Q: What surface of the target does this binder cover?

A: The target is a bacterial MarR family transcriptional regulator. The binder, a helical miniprotein of 68 residues, lies across a loop that mixes arginines with hydrophobic side chains, and it reaches a nearby helix and neighboring loops. All the structures and binding outcomes here are computed, not measured.

Q: The target sequence is: MLKTVKVHDAVKGEDSISGTGVLVDRLWPRGIAKADLDYDEWFKDVAPSPELRKWWGHDDDSFQEFSRRYRAELDDRESEELTRLLSLAKEGDLTLLFGAADREINHAVVLKDWLEEHLEK

The starting binder is: QQQQEEENEEDERYERFVERQAQRYLRERAARRGVRVPEGEEVPEEEAEEYANAEGYEQLQEEFRREQ

Backbone model:
Amino acid sequence: MLKTVKVHDAVKGEDSISGTGVLVDRLWPRGIAKADLDYDEWFKDVAPSPELRKWWGHDDDSFQEFSRRYRAELDDRESEELTRLLSLAKEGDLTLLFGAADREINHAVVLKDWLEEHLEK
Amino acid sequence: QQQQEEENEEDERYERFVERQAQRYLRERAARRGVRVPEGEEVPEEEAEEYANAEGYEQLQEEFRREQ
């Protein structure tokens, strides 16, 4: 079972980490002390490229195009962290932790869908 | 909706702040070590991110909070 959880909700106890908790942001989230987040791994290499992130700017109107470009990056990405992330998703429950403000429109949701598609294969 | 927009804007300010400050620090450190970084060029982004996520993390978080 995969889920996405905003790190601020996890720290406040308003949401919970199921199974393995993996932070999938490139930068450590603003305003979260490292000691306060109960995460298992931090896989910076699975996050969108800096160039893609800067292009997108969290603009809701361009989320569909952001999703298309991020999926293309993931399809081409040769990363030990991405390989391990997929293995964790196959082994059990996995929570993707993210810092973005919008809980529904963010890269972790795209990554979750991408992983689910690769579990079917 | 207004809270999410404000949070997004603050996150964008934080990211730009972190990038700017990490670049400044790493250029200063390179200069003290005699490593050439041509004027106007940036330290590789991956190196700046590593600084911001580890060595500089606490200081950058505090400096950003203070400037808000």

Each mutant changes the binder and is compared with the reference, the best design so far. Could Asn53 to Tyr weaken the interaction?

A: Yes, it is predicted to weaken it. Asn53, on the binder's second helix, hydrogen-bonds to the backbone of target Arg26 and Trp28 and rests against target Leu27 and Trp42. With tyrosine, the binder has no reliable placement. A small amide probably fits close to the loop backbone where a bulky ring cannot. The starting design remains the reference.

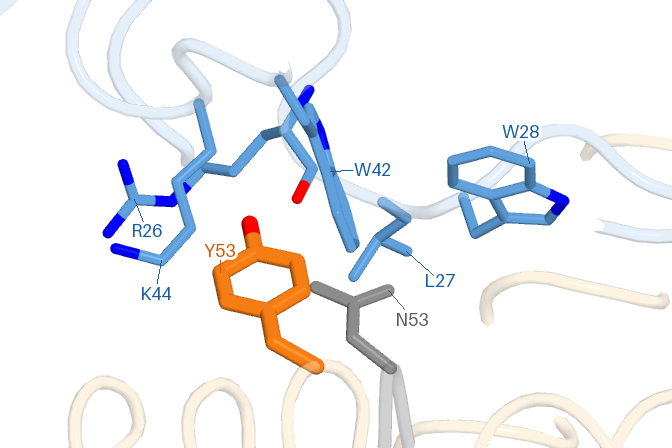
Asn53 to Tyr, with the old side chain gray, the new one orange, and target Arg26, Leu27, Trp28, Trp42 and Lys44 blue. Throughout, dashed lines are the polar contacts of just the one model drawn; a bond that most other predictions lack is treated as absent in the text.

Q: Is Asn8 to Gln with Glu10 to Trp harmful or helpful?

A: Neither, the predictions suggest, so the reference stays. On the first helix, Asn8 leans on target His58, while Gln8 hydrogen-bonds to that residue's backbone. Trp10 lies against target Arg30 but lacks glutamate's salt bridge to it. Elsewhere, binder Gln4 gains a hydrogen bond to target Asp102, and binder Tyr57 loses one to target Trp28. The gains and losses may cancel.

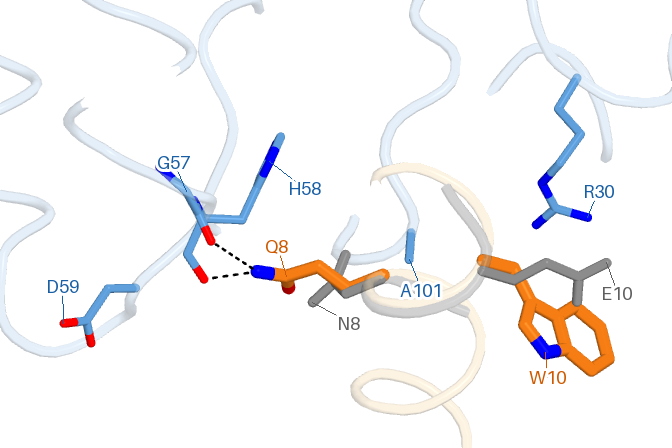
Asn8 to Gln and Glu10 to Trp, near target Arg30, His58 and Ala101.

Q: How would you classify Asn8 to Trp with Phe64 to Gln: affinity-enhancing, affinity-reducing or neutral?

A: Affinity-reducing, as modeled, and neither change is kept. In the reference, Asn8 meets target His58, and Phe64, on the third helix, sits against target Arg30. The mutant finds no convincing fit. Tryptophan may crowd its site, or the arginine may need its aromatic neighbor.

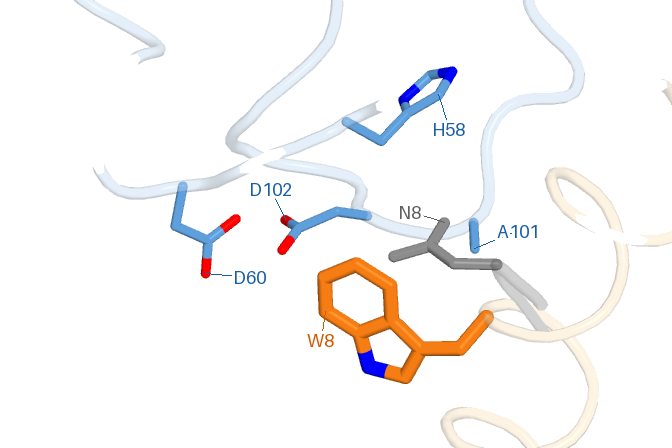
Asn8 to Trp, beside target His58, Asp60, Ala101 and Asp102.

Q: Does Asn8 to Gln alone reduce affinity?

A: No, predicted affinity increases, and this becomes the reference. Gln8 still rests on target His58, while binder Gln4 gains contact with target Ala101 and a hydrogen bond to target Asp102. The longer amide may help seat this end of the helix. By comparison, Trp10 appears to offset the benefit in the earlier pair.

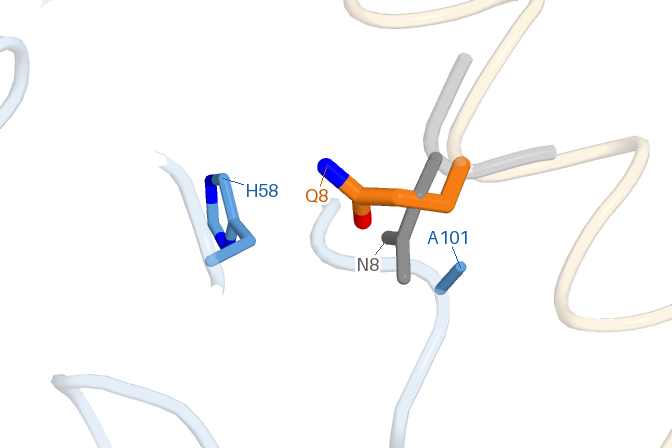
Asn8 to Gln, with target His58 and Ala101.

Q: True or false: Glu15 to His with Gln61 to Val would outperform the reference.

A: False, it is expected to underperform, so both are dropped. On the first helix, His15 trades a salt bridge with target Arg53 for a hydrogen bond and packing, and it also touches target Leu27. On the third, Gln61 hydrogen-bonds to the backbone of target Pro29 and Gly31, whereas valine only grazes Gly31. Binder Asn53 and Tyr57 also lose hydrogen bonds to that loop. These losses may outweigh the gains, which include a bond from binder Tyr14 to the backbone of target Trp28.

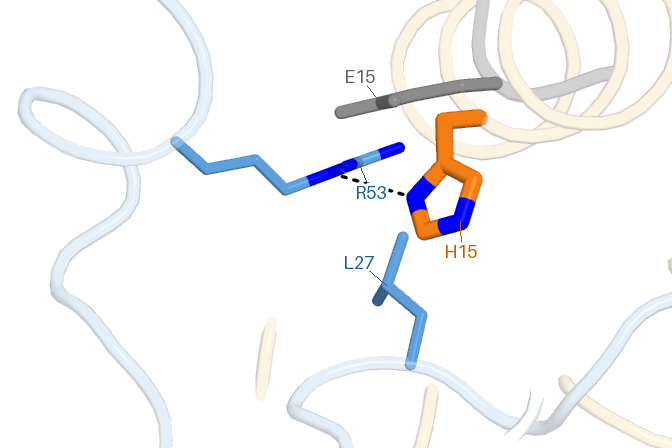
Glu15 to His, next to target Leu27 and Arg53.

Q: With Gln4 to Glu, Gln61 to Met and Arg65 to Leu, would the binder hold on more firmly?

A: No, less firmly in the prediction, and the reference stands. No dependable complex emerges. Glu4 would put a negative charge by target Asp102, the hydrogen-bond partner of Gln4, and methionine cannot replace the bonds from Gln61 to the target backbone. Arg65 has no lasting contact to lose. Any of the three could contribute.

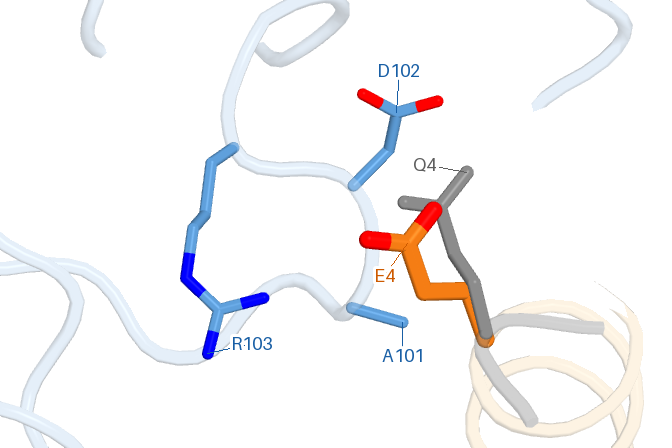
Gln4 to Glu, near target Ala101, Asp102 and Arg103.

Q: Could Glu10 to Ala with Glu15 to Tyr weaken the interaction?

A: Unlikely; the pair is predicted to strengthen it, and both carry forward. Ala10 hardly reaches target Arg30, and Tyr15 settles against target Leu27, so the salt bridges to target Arg30 and Arg53 from these positions are gone. Exposed salt bridges often contribute little because water competes for the charges, and covering a leucine may be worth more. Alanine also favors a helix, so either change could be responsible.

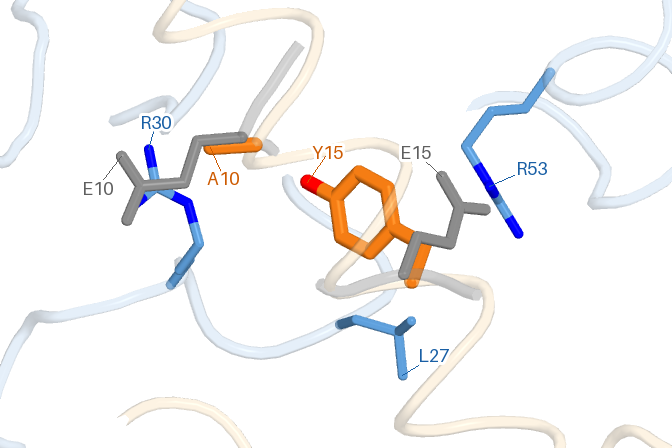
Glu15 to Tyr and Glu10 to Ala, with target Leu27, Arg30 and Arg53.

Q: Does Glu45 to Leu harm or help?

A: Apparently neither: computed binding is about the same, and Glu45 stays. Both side chains reach from the second helix to target Pro50, but only glutamate pairs with target Lys54. That salt bridge seems dispensable, or leucine's hydrophobic contact makes up for it.

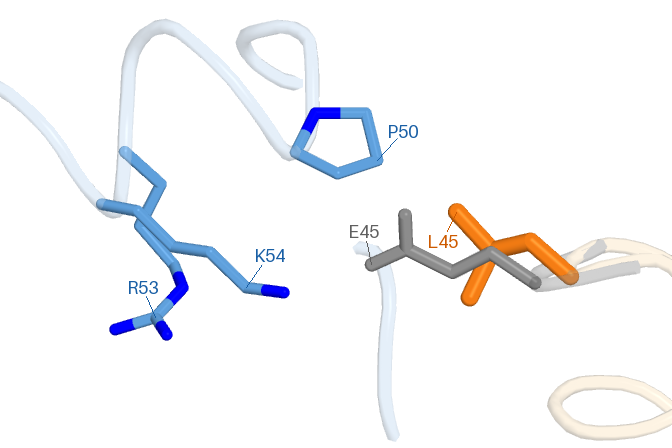
Glu45 to Leu, beside target Pro50, Arg53 and Lys54.

Q: Is Tyr14 to Phe affinity-enhancing, affinity-reducing or neutral?

A: Strongly affinity-reducing, by prediction, so tyrosine stays. Tyr14, on the first helix, lies against target Arg30, and removing just its hydroxyl leaves the binder without a credible docking position. The reference's contacts do not explain so large an effect. The bond to the target Trp28 backbone in an earlier mutant hints at a polar role for the hydroxyl.

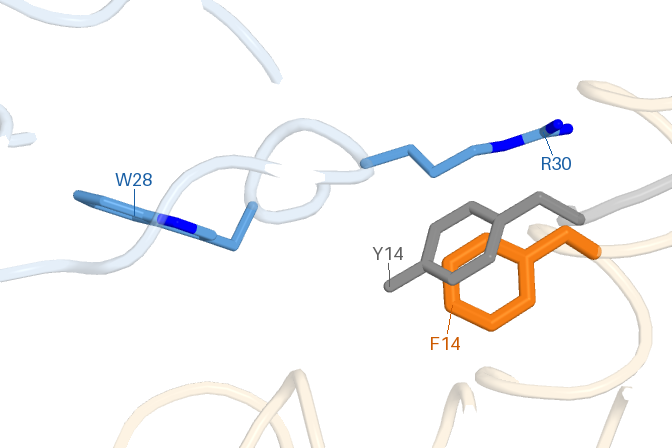
Tyr14 to Phe, with target Trp28 and Arg30.

Q: Does Tyr14 to Gly with Phe64 to Arg reduce affinity?

A: Yes, predicted affinity falls sharply, and both are discarded. The two rings that flank target Arg30 are gone, and the binder's placement becomes uncertain. Glycine may also loosen the helix, and the new arginine may repel the target's.

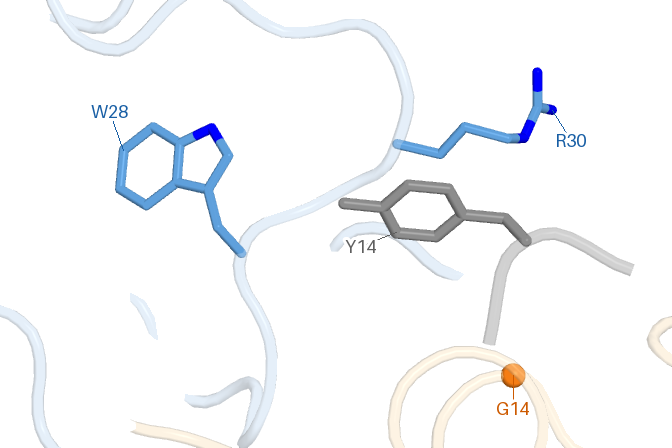
Tyr14 to Gly, laid onto the reference's pose beside target Trp28 and Arg30.

Q: True or false: Glu49 to Ser with Asn53 to His would beat the reference.

A: False, it is expected to fall far behind, leaving the reference unchanged. Glu49, on the second helix, lies along target Arg26 and Leu27 and forms a salt bridge with the arginine. The mutant has no trustworthy bound arrangement. Serine may be too short to cover that patch, and histidine may not reproduce the bonds from Asn53 to the target backbone.

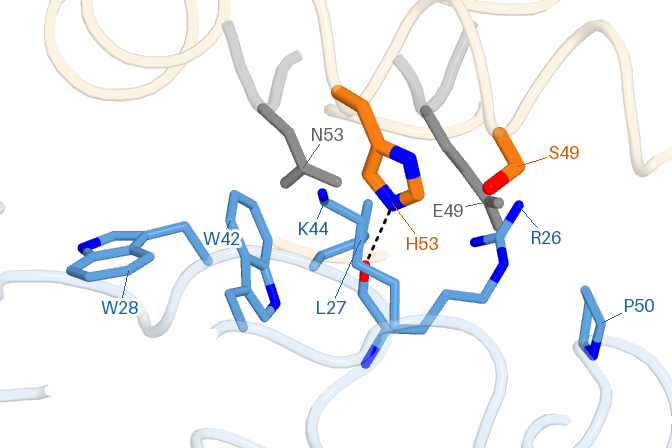
Asn53 to His and Glu49 to Ser, near target Arg26, Leu27, Trp28 and Trp42.

Q: Would Glu49 to Asp with Phe64 to Met give a firmer hold?

A: No, a much weaker one in the model, and neither is kept. Again the binder cannot be placed with confidence. Aspartate retains the charge but has less reach toward target Arg26 and Leu27, while methionine removes the flat ring beside target Arg30. Changes that look conservative can still alter shape, though their separate costs here are unknown.

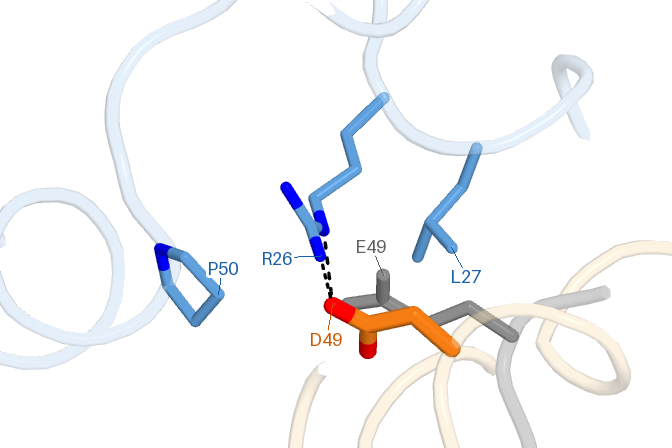
Glu49 to Asp, with target Arg26, Leu27 and Pro50.

Q: Could Gln21 to Glu with Glu49 to Ile weaken binding?

A: Unlikely; modeled binding strengthens, making this the reference. Ile49 gives up the salt bridge and the contact with target Leu27 but stays against target Arg26, and binder Tyr14 and Val18 now close in on Leu27. Position 21, on the first helix, has no persistent target contact either way. Better hydrophobic packing is a plausible reason, though Glu21 could also contribute.

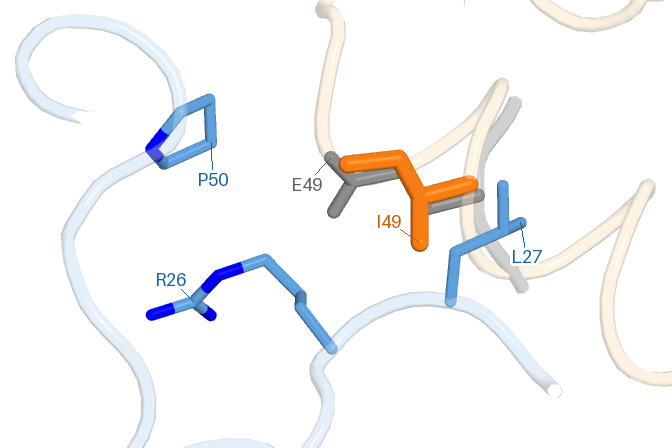
Glu49 to Ile, near target Arg26, Leu27 and Pro50.

Q: Is Ala48 to Val harmful or helpful?

A: Helpful, according to the prediction, and it carries forward. The contacts do not explain why. Neither side chain at this second-helix position steadily touches the target, and binder Tyr57 and Gln61 lose hydrogen bonds to the backbone of target Lys34 and Pro29, respectively.

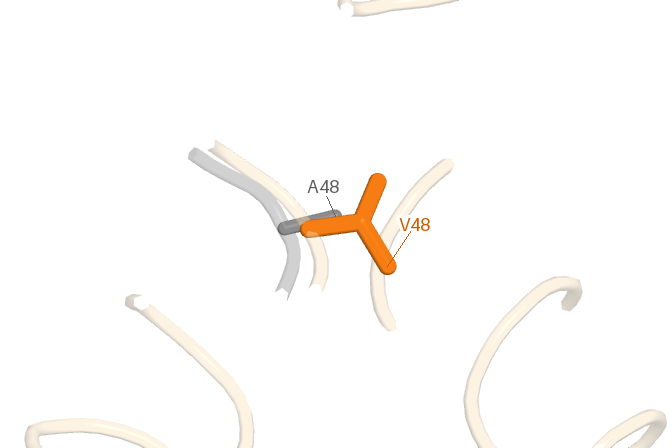
Ala48 to Val, with no target residue close enough to be drawn.

Q: How does Ile49 to Glu with Gln61 to Thr classify: enhancing, reducing or neutral?

A: It reduces predicted affinity, so the reference holds. Glu49 recovers its salt bridge to target Arg26 and its contact with target Leu27, but binder Tyr14 comes away from that leucine. Thr61 loses glutamine's hydrogen bond to the target Gly31 backbone, probably for lack of reach. Restoring the charge pair is evidently not enough in this combination.

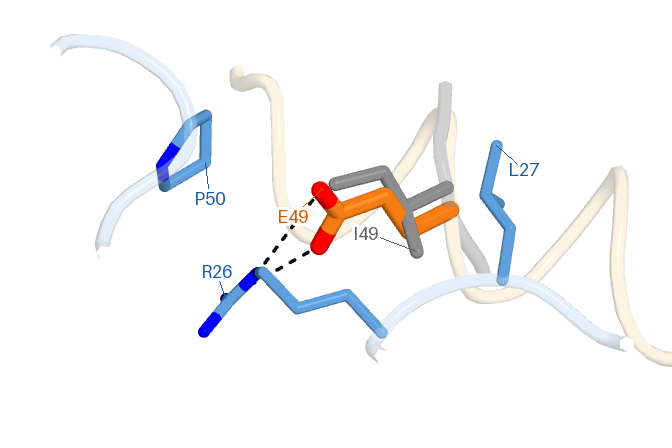
Ile49 to Glu, beside target Arg26, Leu27 and Pro50.

Q: Do Val35 to Arg, Ile49 to Leu and Glu67 to Gln together reduce affinity?

A: No, computed affinity rises, and all three are kept. Leu49 contacts both target Arg26 and Leu27, where isoleucine meets only the arginine. Binder Tyr57 and Gln61 regain their bonds to the backbone of target Lys34 and Pro29, and binder Asn53 now touches target Lys44. Binder positions 35, in a loop, and 67, on the third helix, make no steady contact before or after. Leucine's shape may suit the patch better, but its effect is not isolated.

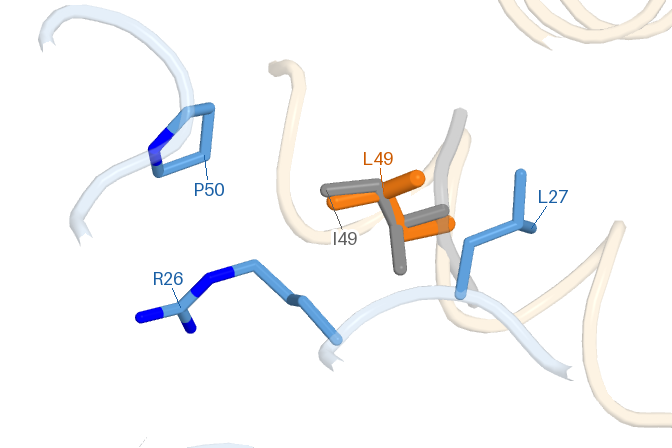
Ile49 to Leu, with target Arg26, Leu27 and Pro50.

Q: Which design comes out best overall?

A: That mutant, which is predicted to bind far better than the start. It carries Gln8, Ala10, Tyr15, Glu21, Arg35, Val48, Leu49 and Gln67, and its sequence is: QQQQEEEQEADERYYRFVEREAQRYLRERAARRGRRVPEGEEVPEEEVLEYANAEGYEQLQEEFRRQQ

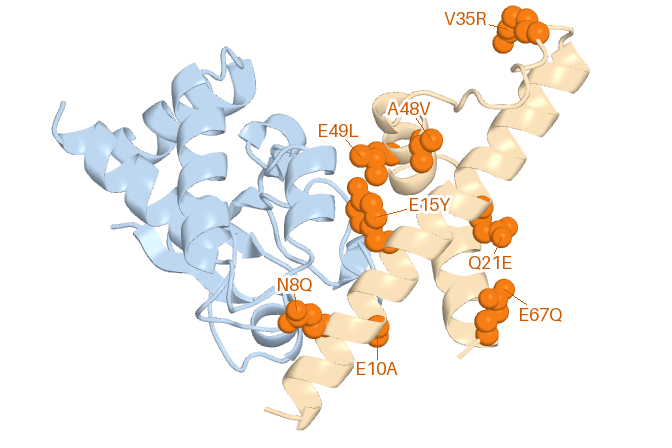
The final complex, with the target pale blue, the binder pale orange, and side chains that differ from the start as orange spheres.

Q: What does this target want from a binder?

A: The predictions favor a close fit to the target loop from Arg26 to Ile32. Binder Asn53 and Gln61 offer amides to its backbone, and Tyr57 adds packing and hydrogen bonds. Target Arg30 sits by the rings of binder Tyr14 and Phe64 and pairs with binder Asp11. Around target Leu27, the favored cover is hydrophobic, from binder Tyr14, Tyr15, Val18 and Leu49. At the edges, binder Gln4 and Gln8 meet target Asp102 and His58, while binder Glu7, Glu12 and Glu19 pair with target Lys6, Arg53 and Lys54. Valine is preferred to alanine at binder position 48, for reasons unclear.

On the binder, the predictions argue most directly against removing the Tyr14 hydroxyl or putting a large ring at position 53. Replacing Gln61 or Phe64, or using serine or aspartate at position 49, also fares poorly, though always alongside other changes. Salt bridges from positions 10, 15, 45 and 49 appear open to trade.